The target is a DUF3305 domain-containing protein from Gammaproteobacteria.

Target sequence: MQQLDEHKLLQKDESIWPIAFRLVSEEKQVGRWTTLSWTIEDVVLYDQDRVHEIDESKGSYERLLTLYRDERTDYRFNLSSQDPHLFIVCEEENEQLSPLLITAAQSVASSYMDGDYQVLHIKTPLPVQAWMEAFIGRHGELIEFKRKRCKDKKGRSSGN

Starting minibinder sequence: QSEYERMWRILQRMVKELRKYLKNDEFYEELKEFAKELLKEGIDEYEAFNLMRSFAKKLRKAQ

All structures and binding effects described here were computed, and none was measured experimentally.

## Round 1: Glu33Trp, Tyr46Phe, Leu51Ile

With Glu33Trp, Tyr46Phe and Leu51Ile, the binder was predicted to bind more weakly than the starting design, which remained the baseline. Binder Glu33 had formed a salt bridge with target Arg32, which uncharged tryptophan only grazed. Binder Tyr46 had rested against target Phe87, Met113, Val119 and His121, whereas phenylalanine kept only His121. Isoleucine loosened the contact with target Lys28 and Ser37. Any of these losses could have contributed.

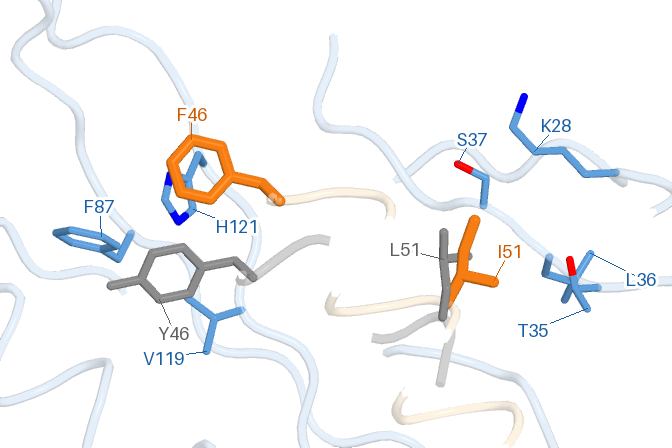
Tyr46Phe and Leu51Ile near target Lys28, Ser37, Phe87 and His121, with old side chains gray, new ones orange and target residues blue. Here and below, any dashes link polar atoms that lie close in one sampled model; only those that persist from model to model count as bonds in the text.

## Round 2: Phe34Trp, Tyr46His, Phe55Gly

Predicted binding was greatly reduced by Phe34Trp, Tyr46His and Phe55Gly. The binder's Phe34, on helix 2, and Phe55, on helix 3, had both leaned on target Trp33. Neither replacement did, histidine retained only target His121, and the binder shifted position. Glycine also tends to destabilize helices, which may have added to the cost.

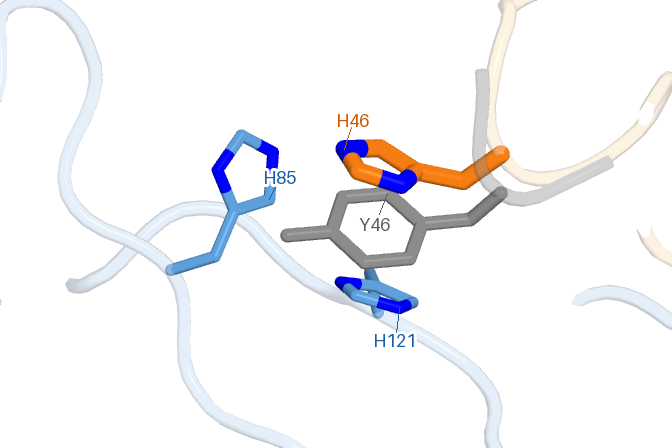
Tyr46His near target His85 and His121, with the old binder laid onto the new pose.

## Round 3: Glu33Ile, Asp44His, Glu45Lys

The calculation disfavored Glu33Ile, Asp44His and Glu45Lys. Isoleucine still touched target Trp33 but could not pair with Arg32. In the binder's loop, histidine stayed against target His121 without aspartate's hydrogen bond, while Lys45 lost a faint contact with target Met113. The missing polar interactions are a plausible cause.

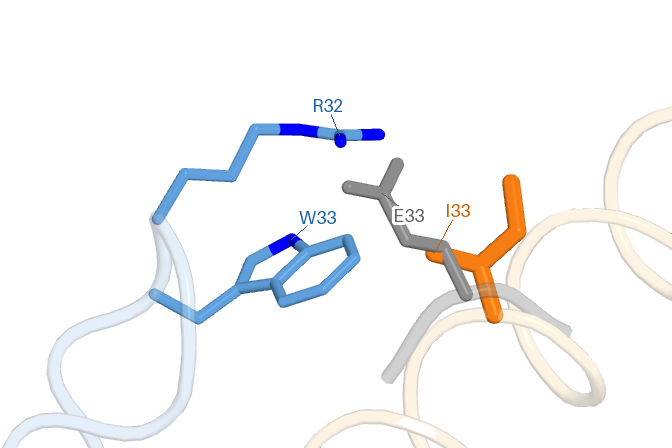
Glu33Ile beside target Arg32 and Trp33.

## Round 4: Glu33Trp, Asp44Thr, Phe49Leu

Together, Glu33Trp, Asp44Thr and Phe49Leu were expected to reduce affinity sharply. The salt bridge to target Arg32 disappeared again, threonine did not engage target His121, and leucine only brushed target Met113, where the larger phenylalanine had rested. Separate parts of the interface thus loosened at once.

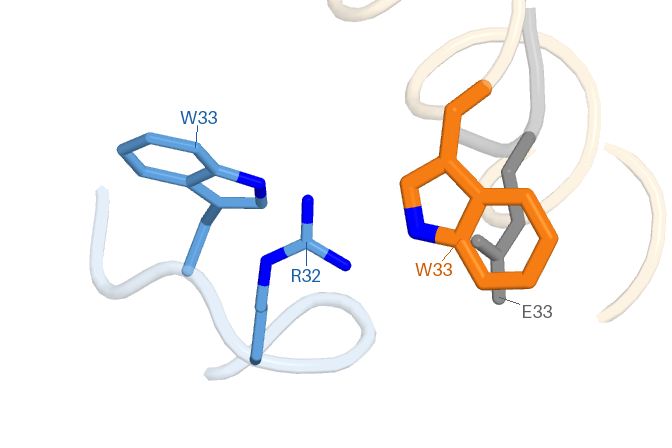
Binder Glu33Trp beside target Arg32 and Trp33.

## Round 5: Glu30Ile, Glu33Trp, Asn50Thr

Glu30Ile, Glu33Trp and Asn50Thr were strongly disfavored by the calculation. The binder could not be placed reliably, so its new contacts are unknown. In the baseline, its Asn50 had hydrogen-bonded to the backbone of target Val119, and both glutamates had lain near target Arg32 and Trp33. Shorter, branched threonine may be unable to reach that backbone.

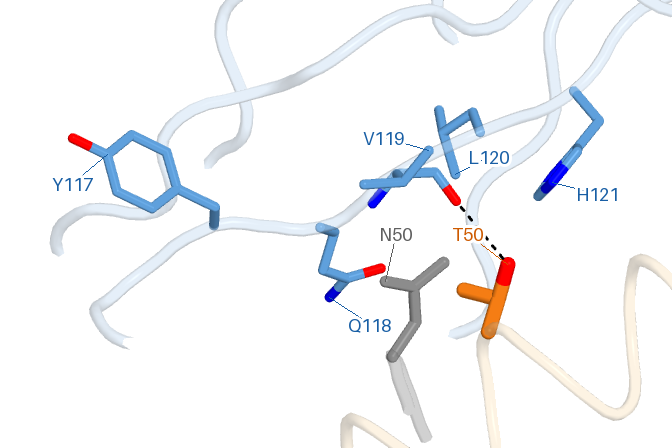
Asn50Thr with target residues Tyr117 to His121.

## Round 6: Phe34Leu

The single substitution Phe34Leu greatly reduced predicted binding. Leucine touched target Val30 and Trp33 just as phenylalanine had, although binder Leu51 lost target Lys28 and binder Lys57 gained a salt bridge to target Asp116. These contacts hardly explain so large an effect. Perhaps the flat ring fitted better or supported the binder's own fold.

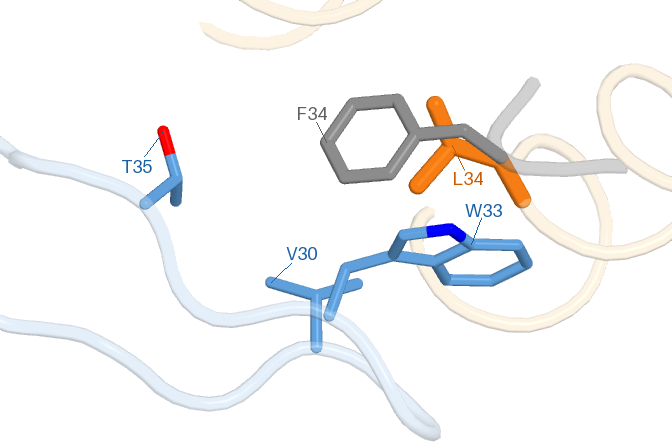
Phe34Leu near target Val30, Trp33 and Thr35.

## Round 7: Glu45Leu, Tyr46Met, Arg53Lys

Predicted binding was essentially unchanged by Glu45Leu, Tyr46Met and Arg53Lys, and they were not kept. Leucine made no lasting contact, but flexible, nonpolar methionine preserved packing with target Phe87, Val119 and His121. Lysine traded arginine's bonds to target Gly115 and Asp116 for hydrogen bonds to the backbone of Tyr112, Met113 and Tyr117. Gains and losses may have balanced.

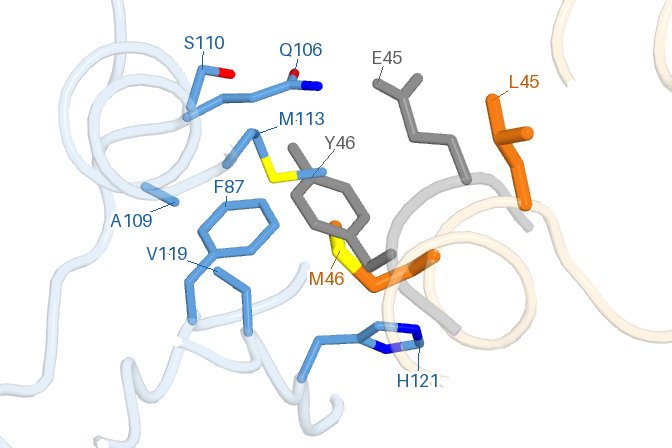
Tyr46Met and Glu45Leu near target Phe87, Met113, Val119 and His121.

## Round 8: Glu33Gln, Phe49Met, Leu51Tyr

The variant carrying Glu33Gln, Phe49Met and Leu51Tyr was predicted to bind about as tightly as the baseline and was set aside. Glutamine gave up the salt bridge to target Arg32, methionine stayed against target Met113, and tyrosine added contact with target Thr35 and a hydrogen bond to Ser37. The salt bridge therefore seemed dispensable, at least in this combination.

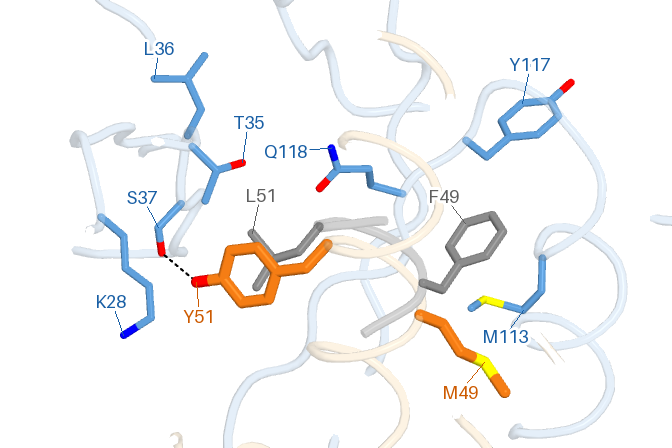
Leu51Tyr and Phe49Met near target Lys28, Thr35, Ser37 and Met113.

## Round 9: Asp44Leu, Glu47Tyr, Phe55Tyr

Asp44Leu, Glu47Tyr and Phe55Tyr were expected to reduce affinity greatly. No trustworthy arrangement of the complex emerged, leaving only the old contacts as clues. Leucine cannot reproduce aspartate's hydrogen bond to target His121, and binder Tyr55 added a hydroxyl to a ring that had lain against target Trp33. Binder Glu47 had had no stable partner on the target.

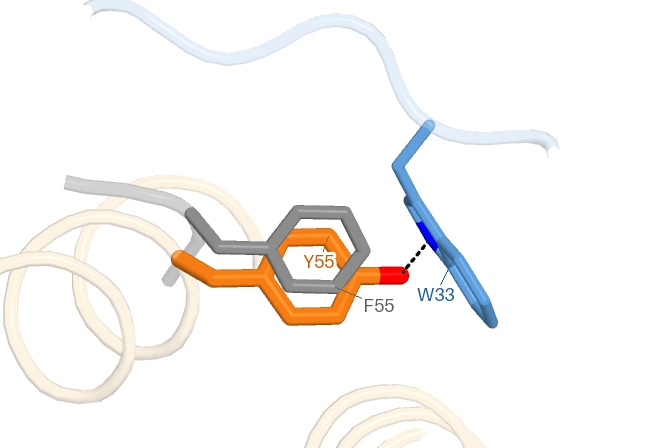
Phe55Tyr with target Trp33.

## Round 10: Tyr46Arg, Phe49Trp, Lys61Tyr

The calculation neither favored nor disfavored Tyr46Arg, Phe49Trp and Lys61Tyr, so the baseline stood. Arginine kept only target His121, tryptophan lost target Met113, and tyrosine gave up a salt bridge to target Glu95. New hydrogen bonds, from binder Arg53 to the target Met113 backbone and from binder Ser54 to target Glu92, may have compensated.

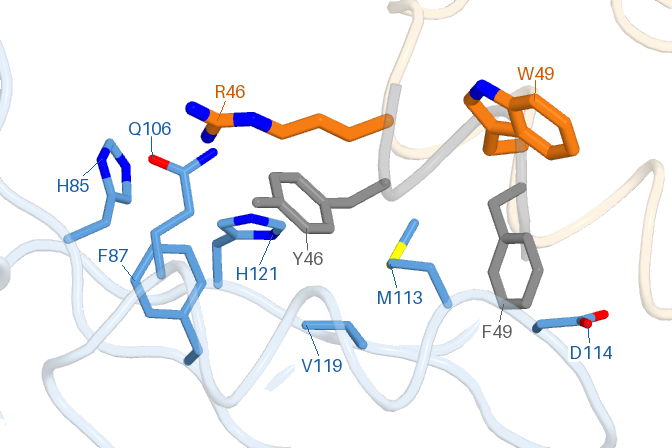
Tyr46Arg and Phe49Trp near target Phe87, Met113, Val119 and His121.

## Round 11: Leu38Val

Leu38Val left predicted binding about the same and was not adopted. On helix 2, the shorter valine scarcely reached target Val30, against which leucine had sat. Close packing from this position apparently mattered little.

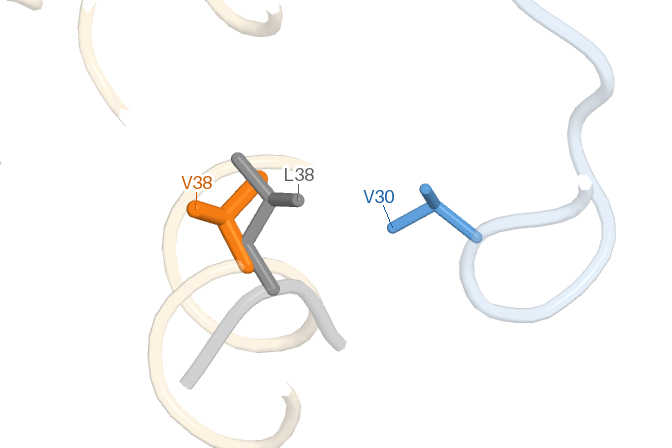
Leu38Val beside target Val30.

## Round 12: Phe49Tyr

With Phe49Tyr alone, the binder was predicted to bind more tightly, and it became the new baseline. Phenylalanine, on helix 3, had contacted only target Met113. Tyrosine kept that contact, extended it to target Gly115, Tyr117 and Val119, and hydrogen-bonded to the backbone of Tyr112, Asp114, Gly115 and Tyr117.

Loops often leave backbone groups free to bond, and the added hydroxyl probably took advantage of this while the ring preserved the packing. Leucine, methionine and tryptophan, tried here earlier in combinations, offered no such hydroxyl.

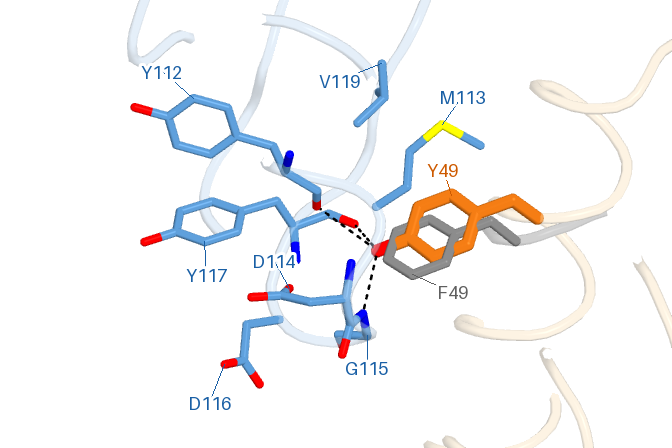
Phe49Tyr beside target residues Tyr112 to Tyr117 and Val119.

## Round 13: Glu37Gln, Glu41Ala, Phe55Leu

Added to the Tyr49 baseline, Glu37Gln, Glu41Ala and Phe55Leu greatly reduced predicted binding. Glutamine kept contact with target Gly31 and Trp33, and alanine lost only glancing contacts. Leucine still met target Trp33 but lacked the packing and backbone hydrogen bond that binder Phe55 had made with target Thr35. That makes the lost ring a suspect, though it was not tested alone.

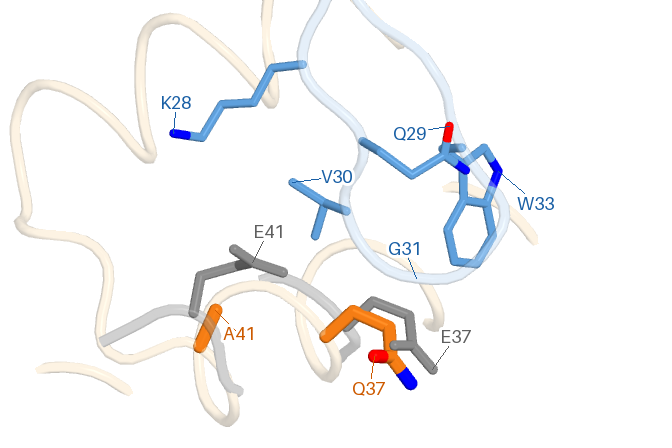
Glu37Gln and Glu41Ala near target Lys28, Val30, Gly31 and Trp33.

## Round 14: Leu38Phe, Glu41Tyr, Leu51His

A binder with Leu38Phe, Glu41Tyr and Leu51His was predicted to bind far more weakly. Phenylalanine maintained contact with target Val30, tyrosine skimmed target Gly31, and histidine exchanged target Lys28 for a hydrogen bond to Thr35. Farther off, binder Lys61 lost its salt bridge to target Glu95. The bulkier rings may have disturbed the fit, but the contacts offer no clear cause.

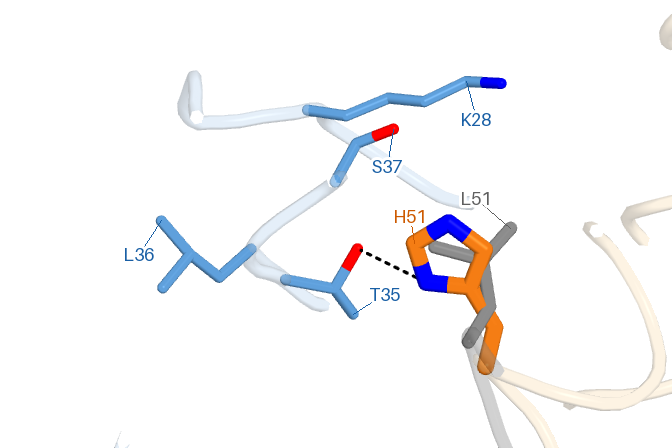
Leu51His near target Lys28, Thr35, Leu36 and Ser37.

## Round 15: Glu17Arg, Ile43Tyr, Lys61Arg

Glu17Arg, Ile43Tyr and Lys61Arg were expected to enhance affinity, and all three joined the baseline. On binder helix 1, glutamate had hardly reached target Met113 and Asp114, whereas arginine bonded to the Met113 backbone and lay against Asp114. A positive side chain plausibly suited this acidic loop better.

In the binder's loop, tyrosine reached target Lys28 where isoleucine had had no steady partner, and Arg61 preserved the salt bridge to target Glu95. The gain cannot be assigned to any one substitution.

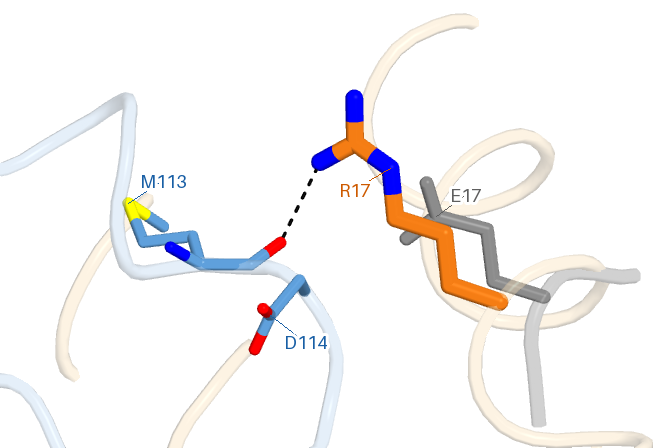
Glu17Arg beside target Met113 and Asp114.

## Round 16: Glu45Met

Predicted binding was effectively unchanged by Glu45Met, which was not carried forward. Both side chains lay against target Met113, suggesting that this contact did not depend on charge. Binder Tyr46 slipped away from target Val119 without evident cost.

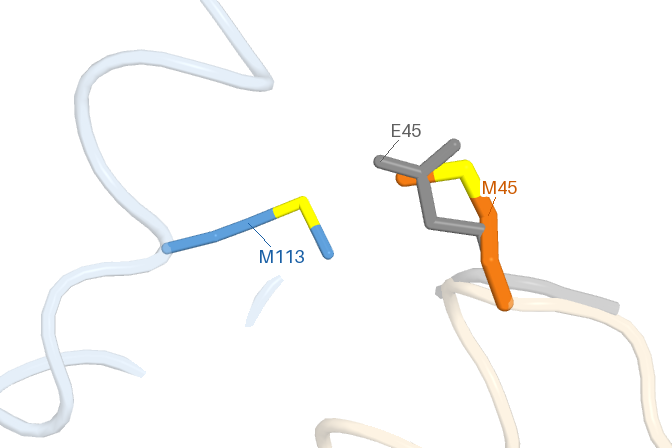
Glu45Met beside target Met113.

## Round 17: Tyr46Ile, Arg53Lys, Lys58Gln

Tyr46Ile, Arg53Lys and Lys58Gln were disfavored by the calculation. Isoleucine lost tyrosine's contact with target Met113 and its hydrogen bond to Gln106. Lysine lacked arginine's salt bridge to target Glu92 and its broad packing, while glutamine kept a bond to the target Thr34 backbone and added one to Thr35. Binder Arg17 and Lys20 also lost bonds to the backbone of the target's acidic loop. A looser hold there may have mattered, although Arg53Lys had been tolerated in round 7.

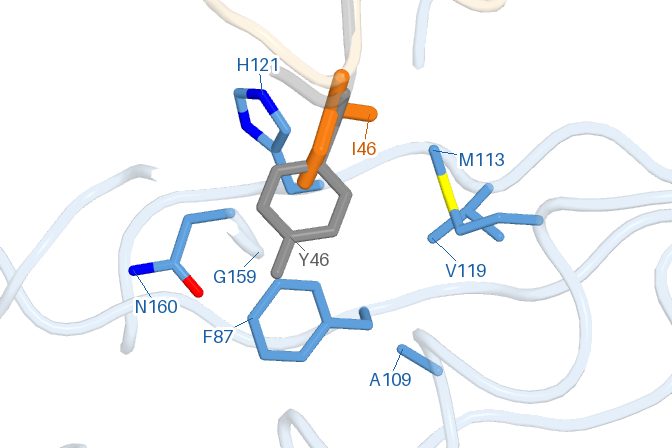
Tyr46Ile near target Phe87, Met113, Val119 and His121.

## The resulting design

The best design came from round 15. It carried Glu17Arg, Ile43Tyr, Phe49Tyr and Lys61Arg, had a confidently modelled interface, and was predicted to bind more tightly than the start.

Final sequence: QSEYERMWRILQRMVKRLRKYLKNDEFYEELKEFAKELLKEGYDEYEAYNLMRSFAKKLRRAQ

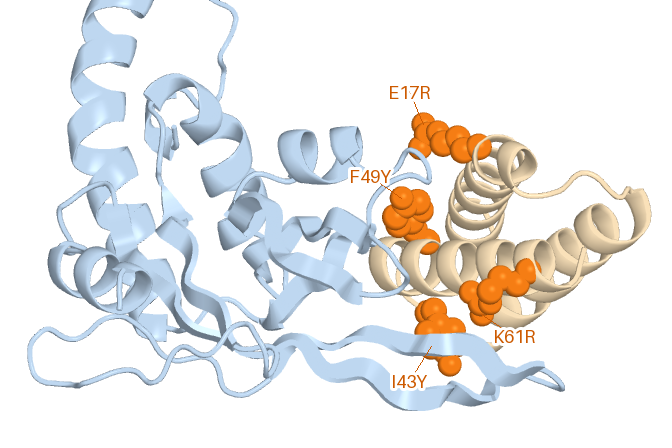
The final complex, with the target pale blue, the binder pale orange and side chains that differ from the start as orange spheres.

The predictions favor a binder that engages the backbone in and around the target's Met113 to Tyr117 loop. Tyrosine at binder position 49 has the clearest support, offering both a ring and a hydroxyl. Binder Arg17, Tyr43 and Arg61 were favored as a group, facing that loop, target Lys28 and target Glu95, respectively.

Around target Val30 and Trp33, the predictions favor phenylalanine at binder position 34 and, less certainly, 55. They also suggest keeping the polar binder residues Asp44 and Asn50, which bond to target His121 and the Val119 backbone. Replacing any of these four is best avoided, since every variant that did so was disfavored, although only Phe34Leu was tested alone. Binder positions 38 and 45 accepted valine and methionine, respectively, while 33, 46, 51 and 53 tolerated change in some combinations, with no predicted gain.